# A Nanobody Against a Bacillota Esterase, Change by Change

The target is an esterase from Bacillota, and the sequence shown may be one domain of it.

Target sequence: MSEIIWNFYSYSLGRETTLRIYPPDSIEESTPLDCLNDYEIIIALHGLGGSSRQISSYTNIEYLASKFKCRVILPEANRSFFLNAKENFKDYIIDEIPKKLTTYFNIKNPDVKKWNIIGISMGGFGALNLANQSNIFSKSCGISSALDYDLLKNGTYEENFILEKEKYIEWPWDINNKPLNWKINKNVEFCLLCGNQDPFLKSNKEFLDVLKNSETNYKYFFEKGDHSWIYWNKAIIRAFKFIRELDIENINID

Starting nanobody, numbered straight along the chain: QVQLVESGGGLVRTGGSLRLSCAASGSTDNIKFMKWYRQAPGLQREWIATIYSSGSTKYASSVEGRFTGSRENEETVYLYLNNLEPEDTAVYYCEVALYYTPDEYWGQGTQVTVSS

A model of the two together, with the target as the first chain:
Amino acid sequence: MSEIIWNFYSYSLGRETTLRIYPPDSIEESTPLDCLNDYEIIIALHGLGGSSRQISSYTNIEYLASKFKCRVILPEANRSFFLNAKENFKDYIIDEIPKKLTTYFNIKNPDVKKWNIIGISMGGFGALNLANQSNIFSKSCGISSALDYDLLKNGTYEENFILEKEKYIEWPWDINNKPLNWKINKNVEFCLLCGNQDPFLKSNKEFLDVLKNSETNYKYFFEKGDHSWIYWNKAIIRAFKFIRELDIENINID
Amino acid sequence: QVQLVESGGGLVRTGGSLRLSCAASGSTDNIKFMKWYRQAPGLQREWIATIYSSGSTKYASSVEGRFTGSRENEETVYLYLNNLEPEDTAVYYCEVALYYTPDEYWGQGTQVTVSS
């Protein structure tokens, strides 16, 4: 198993930033060069106050990249909600990263090497929103997606859950950016994963109704769990299974 | 911006064949796929085929085995309509999807009429 840390200047962000990358290789097998061009690609988005390292430290994402033969890309996005605001994080994720990696890794056969996006909490908002903002992604999976604008803005879900975090968020959200108003990209398959004890469950159920009324394909699994890394360790396995067209209800990876 | 022009429609007898073409122009270097749709009078628009930038194809079950999509180059695709039936009478539309925008680009359509 391997890890790539790539530090570079991003023109979308106007500064240096870091990508964390997990190639789909394993110590158990020799991976030929042309097989490296046939793996699925996943951009994995972190939560509010988090980082790419938080995902890599609190989940088995490196092992899952190897197991499910996925190249995993972990950008740093601060508290941006992956929007174009103070910095152009939408353009960074949906334009700069795919173009840069396609060129740098010499990605061939882009229809075979499908781009996909997943995310947790703030990253779940990002994964679902950005899939509607381009045709890069074939599949989008939101885990405990932060889809309730009023809950985030007013800090009214679980006082100890969001208390001081709103002070540090620049909110470019408005009524036109709310998930219930999104035009759903018919070219993307969506998956919604959320714990039944998560404060965002209600908004995720409401967004499920948006998907049901659209012409897109979708999957969902709401189960025992809360807004925590204990649940997210399970849910990330389901997200990888969704990307690989496997049964998302079966979390056995052996 | 992308502009699409379909051509190759016409009148054909039952069991006949046609070749439709769709040509994209403008900012075409980021095409992900080109799709064929059709719309019969009084019906909703029906997806028929997807032709990916790689040349791989997918078909609706209603036309699989009779219709074949192919890519001539990055900007031009064909749809071969074989063993045509009167139920295939429709306006056939091309759509292109670009990688970096969700915008929809549609052609004006080409009429296919299958007589008994």
């Amino acid at each position: 198993m391997s890890e790539i840390i790539w530090n570079f200047y991003s023109y979308s962000l106007g500064r240096e930033t870091t990508l964390r990358i997990y190639p789909p290789d394993s110590i158990e097998e020799s991976t030929p060069l042309d097989c490296l061009n046939d793996y699925e690609i996943i951009i994995a988005l972190h939560g509010l106050g988090g980082s790419s390292r938080q995902i890599s430290s609190y989940t088995n994402i490196e092992y899952l990249a190897s197991k499910f033969k996925c190249r995993v890309i972990l950008p740093e996005a601060n508290r941006s909600f992956f929007l174009n605001a103070k910095e152009n994080f939408k353009d960074y994720i949906i334009d700069e990263i795919p173009k840069k990696l396609t060129t740098y890794f010499n990605i061939k056969n882009p229809d075979v090497k499908k781009w996909n996006i997943i995310g947790i909490s703030m990253g779940g908002f990002g994964a679902l929103n950005l899939a509607n903002q381009s045709n890069i992604f074939s599949k989008s999976c939101g885990i405990s997606s932060a889809l309730d604008y009023d809950l985030l803005k007013n800090g009214t879900y679980e006082e100890n859950f969001i208390l001081e975090k709103e002070k540090y968020i620049e909110w470019p959200w408005d009524i036109n950016n709310k998930p219930l108003n999104w035009k759903i990209n018919k070219n993307v398959e969506f998956c919604l994963l959320c714990g039944n004890q998560d404060p965002f469950l209600k908004s995720n159920k409401e967004f499920l109704d948006v998907l049901k009324n659209s012409e897109t394909n979708y999957k969902y699994f709401f189960e025992k769990g809360d807004h925590s890394w204990i649940y997210w360790n399970k849910a990330i396995i389901r997200a990888f299974k969704f990307i690989r067209e496997l049964d998302i209800e079966n979390i056995n990876i052996d | 911006q992308v502009q699409l022009v379909e051509s190759g429609g016409g009148l054909v007898r039952t069991g006949g064949s046609l070749r439709l073409s769709c040509a994209a122009s403008g900012s075409t270097d980021n095409i992900k796929f080109m799709k064929w749709y059709r719309q019969a009078p009084g019906l909703q628009r029906e997806w028929i085929a997807t032709i990916y930038s790689s040349g791989s194809t997918k078909y609706a079950s209603s036309v699989e085995g009779r219709f074949t999509g192919s890519r001539e180059n990055e900007e031009t695709v064909y749809l071969y309509l074989n063993n045509l039936e009167p139920e295939d009478t429709a306006v056939y539309y091309c759509e292109v999807a670009l990688y970096y925008t969700p915008d929809e680009y549609w052609g004006q359509g080409t009429q296919v009429t299958v007589s008994s």

Every structure and every outcome described here was computed from models of the interface; none was measured in an experiment.

## Step 1: Y99L

We began in CDR3, the nanobody's third binding loop, with Y99L. In the starting design, our first parent, the binder's Tyr99 packed on the target's Ile136, and its backbone paired with the backbones of Asn135 and Ile136.

Under the Y99L variant, interaction with the target was predicted to be favoured, so it became the new parent. Leu99 kept the backbone pairing and packed on both Val112 and Ile136. The binder's Lys32 also gained packing on Val112, while Tyr52 and Ser53 lost their contacts with Asp111. A likely reason for the gain is that leucine, greasy and without a hydroxyl, suits a patch made by valine and isoleucine.

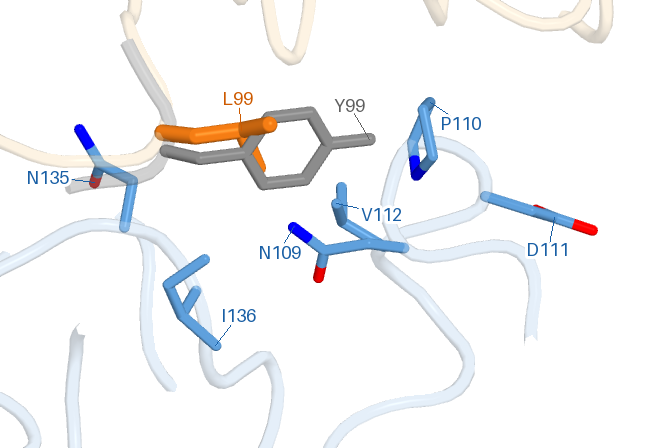
Close-up of Y99L, with the old side chain in gray, the new one in orange and the target's residues, including Val112, Asn135 and Ile136, in blue. The close-ups each come from a single predicted structure, whose polar contacts are dashed; some don't hold up in repeat predictions, and the text doesn't count them.

## Step 2: Y100D

Next door, the change was Y100D. The binder's Tyr100 packed on the target's Lys99 and Ile136.

Binding was evaluated for Y100D, which was predicted to hurt binding by a large margin. The parent stayed as it was. The model did not settle on a reliable position for the variant, so its new contacts can't be read. Our inference is that a small, charged aspartate could not replace the tyrosine's broad aromatic surface against Ile136.

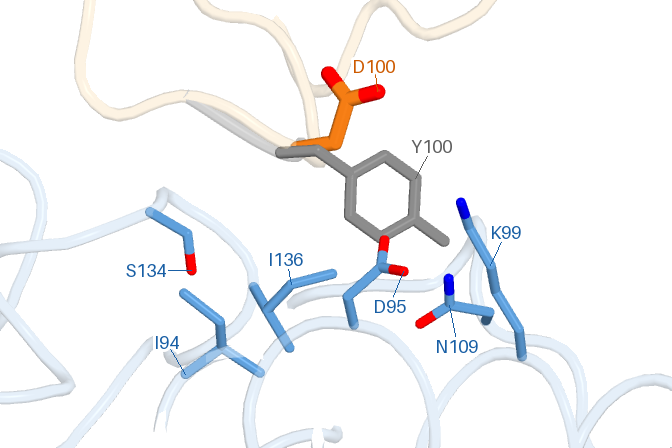
Close-up of Y100D laid onto the earlier design's pose, with target residues including Asp95, Lys99 and Ile136.

## Step 3: F33W + Y100F

Two changes came together here: F33W in CDR1 and Y100F in CDR3. The binder's Phe33 packed on the target's Asn187, and Tyr100 sat against Lys99 and Ile136.

For the binder carrying F33W + Y100F, the association with the target was predicted to be disfavored relative to the running best, and the parent was kept. Yet Trp33 still packed on Asn187, and Phe100 touched Asp95 as well as Lys99 and Ile136. The contacts don't explain the loss. One possibility is that the missing tyrosine hydroxyl mattered in this partly polar spot, but the pair can't be untangled.

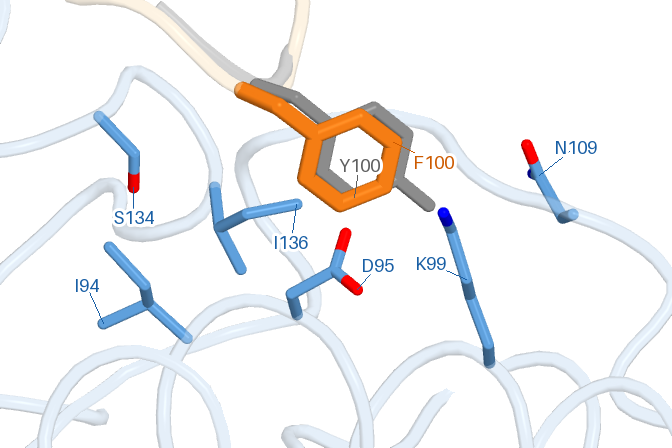
Close-up of Y100F, with target residues including Asp95, Lys99 and Ile136.

## Step 4: T101A + P102T

Further along CDR3, the changes were T101A and P102T. The binder's Thr101 made a hydrogen bond from its backbone to the target's Asn135, and Pro102 packed on Gln133 and Ser134.

Variant T101A + P102T, scored against the target, gave a large predicted loss in affinity. It was not carried forward. On paper, little had gone: Ala101 kept the backbone bond, Thr102 still lay on Gln133 and Ser134, and Leu99 even gained a backbone bond to Ser134. Perhaps losing proline's rigidity loosened the loop, but the contacts themselves don't show why the pair fared so badly.

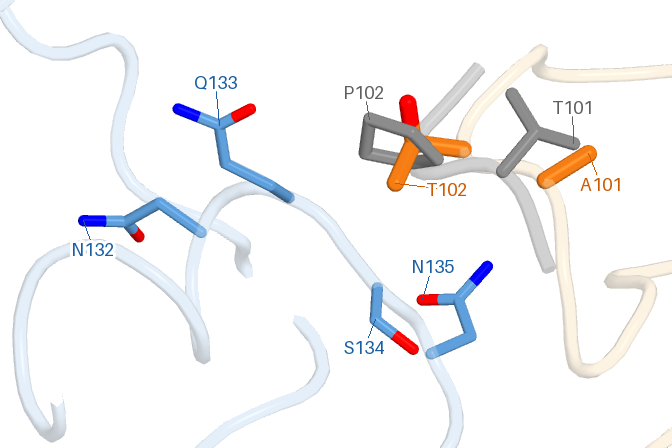
Close-up of T101A and P102T, with the target's Asn132, Gln133, Ser134 and Asn135.

## Step 5: Y100W + E104D

This step joined Y100W to E104D. Tyr100 had the same packing on the target's Lys99 and Ile136, while the binder's Glu104 only brushed Lys183 and Lys186.

Under the Y100W + E104D variant, interaction with the target was predicted to be disfavoured, so the parent held its place. This happened despite apparent gains: Trp100 packed on Pro98, Lys99 and Ile136, and Asp104 formed a salt bridge with Lys186. Tryptophan's extra bulk may have cost more than its added contact returned, though we can't say which change did the harm.

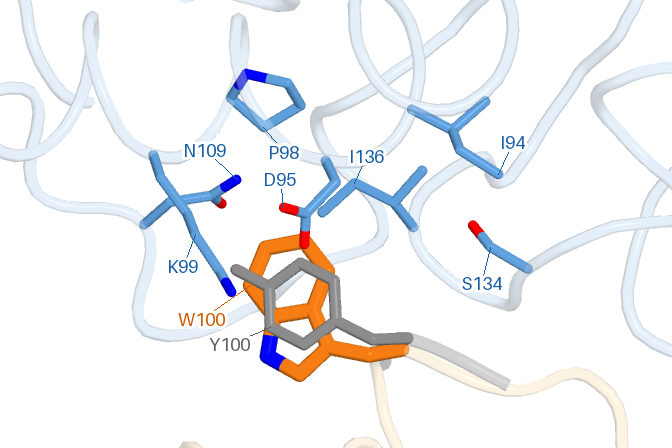
Close-up of Y100W, with target residues including Pro98, Lys99 and Ile136.

## Step 6: T101K

Now a single change, T101K. The binder's Thr101 was held to the target's Asn135 through its backbone.

Binding was evaluated for T101K, which was predicted to hurt binding, and the parent went on unchanged. Lys101 kept that same backbone bond, so the loss must come from something the contact list doesn't show. A long, charged side chain may simply be a poorer fit here than a short, neutral one.

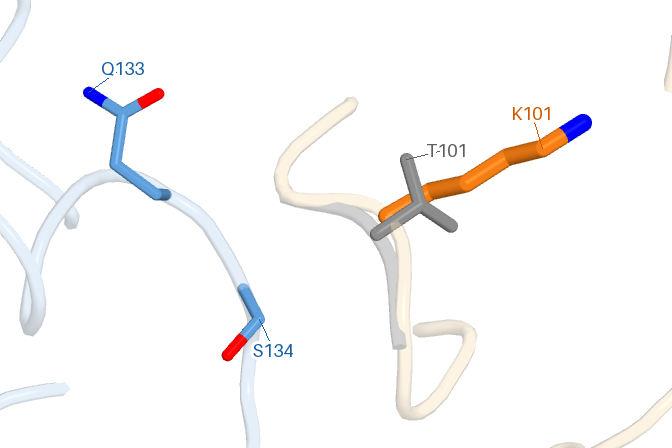
Close-up of T101K, with the target's Gln133 and Ser134.

## Step 7: E95Q

At the start of CDR3, the change was E95Q. The binder's Glu95 formed a salt bridge with the target's Lys186.

For the binder carrying E95Q, the association with the target was predicted to be strongly disfavored relative to the running best. The parent remained. Gln95 held no steady contact with the target. Glutamine is close to glutamate in size but carries no charge, so the likeliest cause is the loss of the attraction to the positive lysine.

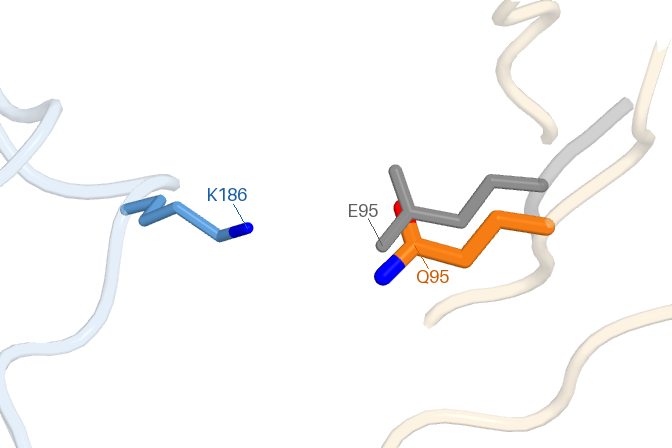
Close-up of E95Q, with the target's Lys186.

## Step 8: F33V + L98Y

The pair here was F33V and L98Y. The binder's Phe33 packed on the target's Asn187, and Leu98 gave a backbone hydrogen bond to Asn135.

Variant F33V + L98Y, scored against the target, gave a large predicted loss in affinity, and the parent was kept. Val33 lost its steady contact, whereas Tyr98 kept the backbone bond. Lys32 and Leu99 picked up new hydrogen bonds, to the backbone of Phe137 and to Ser134, but Pro102 let go of Ser134. Valine is probably too small to cover Asn187 as phenylalanine did; how much Tyr98 added to the loss is unknown.

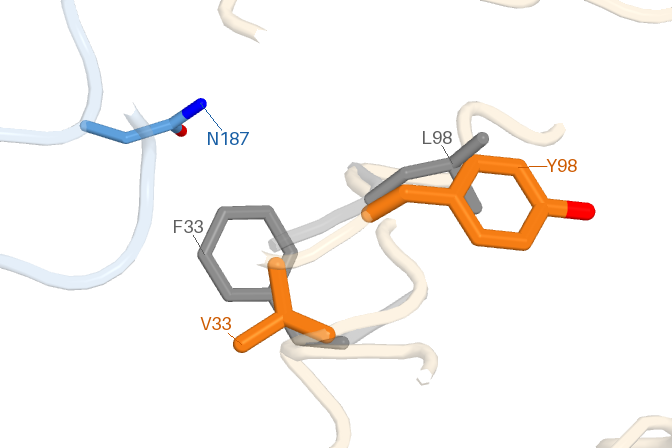
Close-up of F33V and L98Y, with the target's Asn187.

## Step 9: A97G + L99P

We returned to position 99 with A97G and L99P. The binder's Ala97 lightly touched the target's Asn135 and Asn187. Leu99 packed on Val112 and Ile136 and paired with the backbones of Asn135 and Ile136.

Under the A97G + L99P variant, interaction with the target was predicted to be strongly disfavoured, and the parent stayed. No trustworthy placement came out of the model, so no contacts can be claimed. Proline's backbone is less able to hydrogen-bond than leucine's, which may have undone the pairing at position 99.

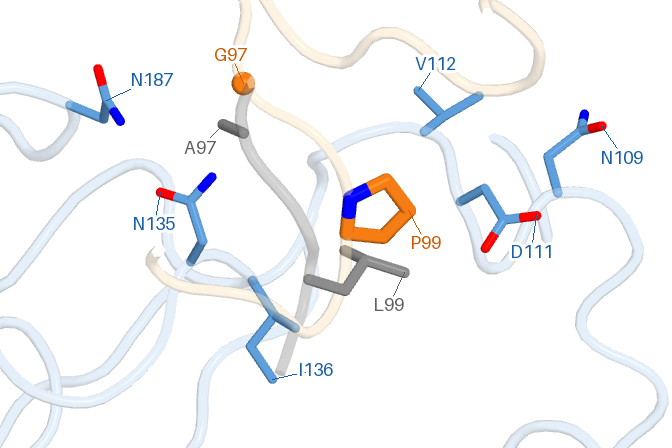
Close-up of A97G and L99P, with target residues including Val112, Asn135, Ile136 and Asn187.

## Step 10: A97S + L99H

The same two positions changed again, this time as A97S and L99H. The parent's contacts were those just described: light ones from Ala97, and both greasy packing and backbone pairing from Leu99.

Binding was evaluated for A97S + L99H, which was predicted to hurt binding badly. The parent was retained. Once more the pose was too uncertain to read. Histidine is more polar than leucine, so it was probably a poorer partner for Val112 and Ile136, although Ser97 may share the blame.

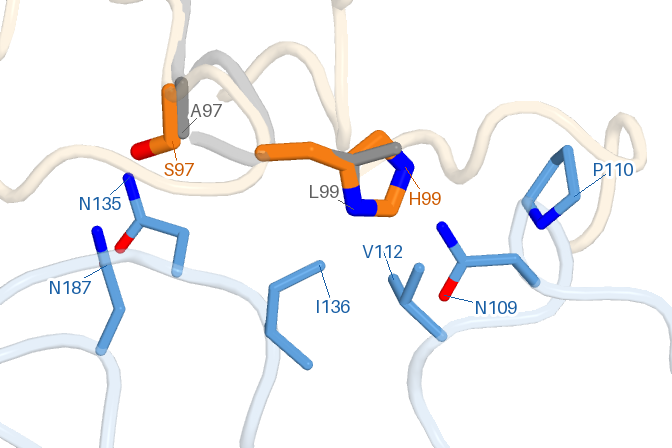
Close-up of A97S and L99H laid onto the earlier design's pose, with target residues including Val112, Asn135 and Ile136.

## Step 11: Y100H + T101N

Here the changes were Y100H and T101N. Tyr100 packed on the target's Lys99 and Ile136, and Thr101 held Asn135 through its backbone.

For the binder carrying Y100H + T101N, the association with the target was predicted to be far less favorable than the running best, which therefore stood. The modelled placement was unreliable at both positions. Histidine offers a smaller and more polar ring than tyrosine, a plausible handicap against Ile136, but the asparagine can't be cleared.

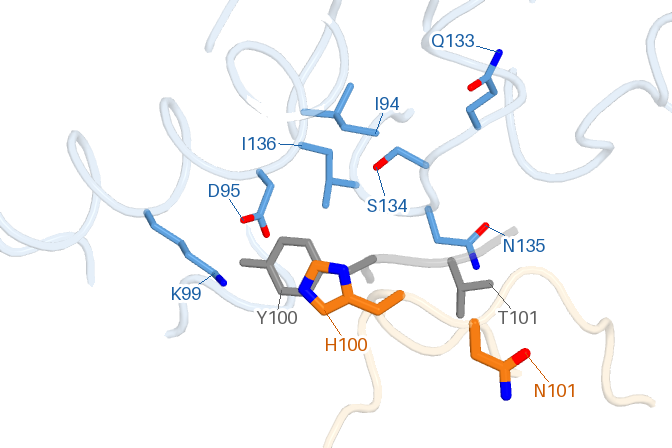
Close-up of Y100H and T101N, with target residues including Lys99, Asn135 and Ile136.

## Step 12: A97T + L99P

Proline came back at position 99, now beside threonine: A97T and L99P. The contacts at stake were again Ala97's light touch on the target's Asn135 and Asn187, and Leu99's packing and backbone pairing.

Variant A97T + L99P, scored against the target, gave a large predicted loss in affinity, and the parent was unchanged. Its pose could not be trusted either. The result fits the earlier suspicion that proline disturbs the backbone pairing, without proving it, since position 97 changed both times.

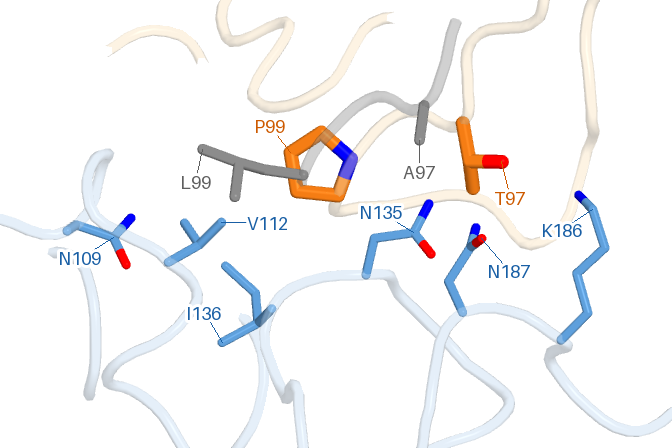
Close-up of A97T and L99P laid onto the earlier design's pose, with target residues including Val112, Asn135 and Ile136.

## Step 13: K32Y + S53A

Attention moved to CDR1 and CDR2, with K32Y and S53A. The binder's Lys32 packed on the target's Val112 and Asn135 and hydrogen-bonded to the backbone of Asn135. Ser53 merely grazed Pro110.

Under the K32Y + S53A variant, interaction with the target was predicted to be strongly disfavoured, so the parent was kept. Tyr32 turned to Asp111, bonding to its backbone and packing on it and Val112, while Ala53 made only a slight contact with Asp111. Pro102 lost its packing on Ser134. The bulkier tyrosine may have shifted neighbouring parts of the interface.

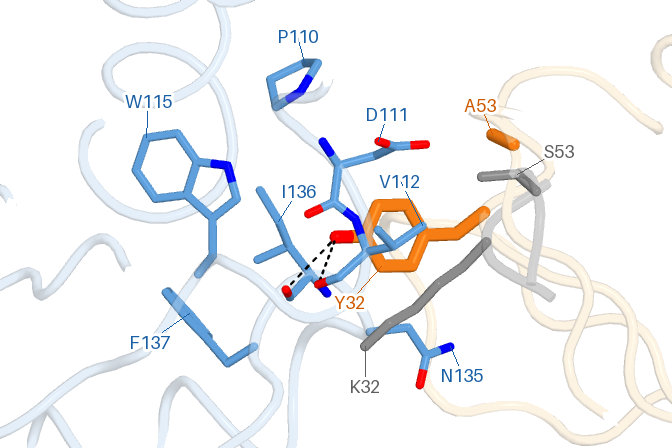
Close-up of K32Y and S53A, with target residues including Asp111, Val112 and Asn135.

## Step 14: K58E + L98F

This step paired K58E in CDR2 with L98F in CDR3. The binder's Lys58 had no steady contact with the target, and Leu98 made its backbone bond to Asn135.

Binding was evaluated for K58E + L98F, which was predicted to help binding, and the pair was carried forward as the new parent. Glu58 formed a salt bridge with the target's Lys113, and Phe98 kept the backbone bond. Swapping a positive charge for a negative one near a lysine is the likely source of the gain, though Phe98's share is unknown.

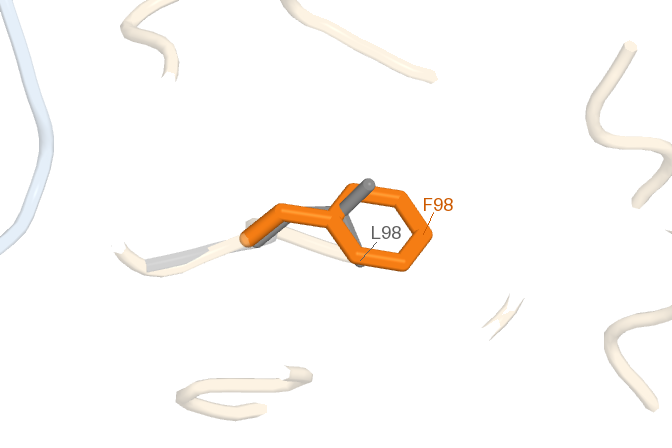
Close-up of L98F, where no target residue is close enough to be drawn.

## Step 15: K32A + S56R

Next came K32A and S56R. The binder's Lys32 packed on the target's Val112 and Asn135 and hydrogen-bonded to Ser138 and to the backbone of Asn135. Ser56 barely met Lys113.

For the binder carrying K32A + S56R, the association with the target was predicted to be favored over the running best, and it became the parent. Ala32 kept only faint contacts, but Arg56 formed a salt bridge with Asp111 and packed on it and Lys113. Tyr100 lost its packing on Lys99 and Ile136, while Phe33 gained Asn135. The new charge pairing with Asp111 probably outweighed what was given up.

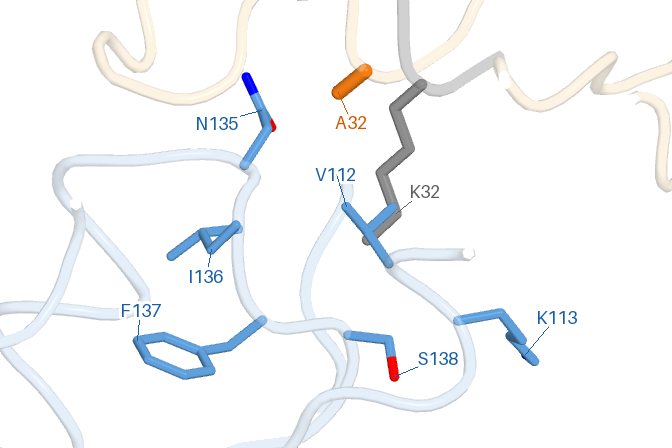
Close-up of K32A, with target residues including Val112, Asn135 and Ser138.

## Step 16: A97G

Last came A97G on its own. In this parent, the binder's Ala97 packed on the target's Asn135.

Variant A97G, scored against the target, gave a predicted loss in affinity, and the parent stood. Gly97 scarcely reached Asn135. Glycine has no side chain to pack and makes a loop more flexible, and either could account for the loss.

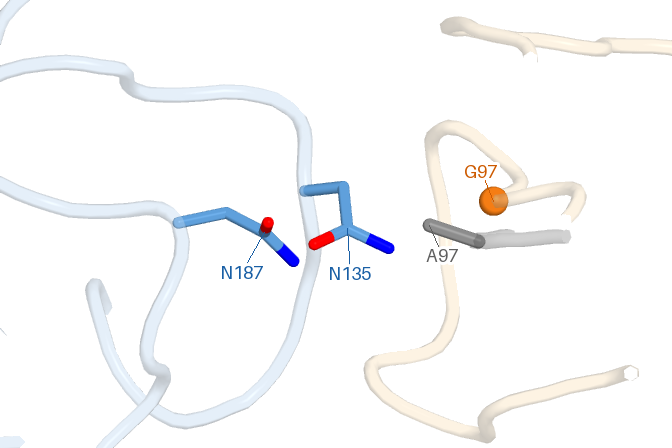
Close-up of A97G, with the target's Asn135 and Asn187.

## The final design

The overall best was the step 15 design, which carries Y99L + K58E + L98F + K32A + S56R and was predicted to bind far better than the start.

Final nanobody sequence: QVQLVESGGGLVRTGGSLRLSCAASGSTDNIAFMKWYRQAPGLQREWIATIYSSGRTEYASSVEGRFTGSRENEETVYLYLNNLEPEDTAVYYCEVAFLYTPDEYWGQGTQVTVSS

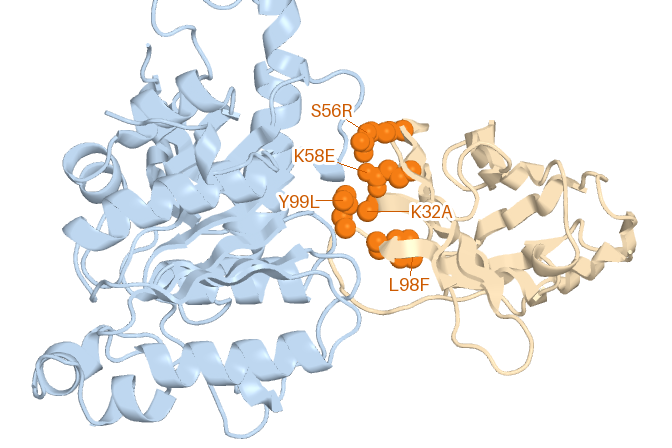
The whole final complex, with the target in pale blue, the binder in pale orange and the side chains that differ from the start as orange spheres.

## What this target wants from a binder

The predictions favor a CDR3 that lies along the target's Asn135 and Ile136. Position 99 wants a greasy leucine there; tyrosine did less well, and proline and histidine fell far behind, though always with a change at 97. Position 100 favors tyrosine: aspartate alone was very poor, and phenylalanine, tryptophan and histidine all lost in company. Position 97 favors alanine over glycine. At 101, threonine beat lysine even though the backbone bond survived, so keeping a contact does not guarantee a result.

Charge should be matched around the rim. Glu95 facing Lys186 looks essential, since removing its charge alone was very costly. Glu58 facing Lys113 and Arg56 facing Asp111 both arrived in winning pairs, so their separate worth remains likely rather than shown. Position 32 tolerated alanine alongside Arg56, while tyrosine there failed together with S53A. At 33, phenylalanine is the safest choice, although its alternatives were never tried alone.

What to avoid, then, is a charge or a lost aromatic ring at 100, proline at 99, and an uncharged residue at 95.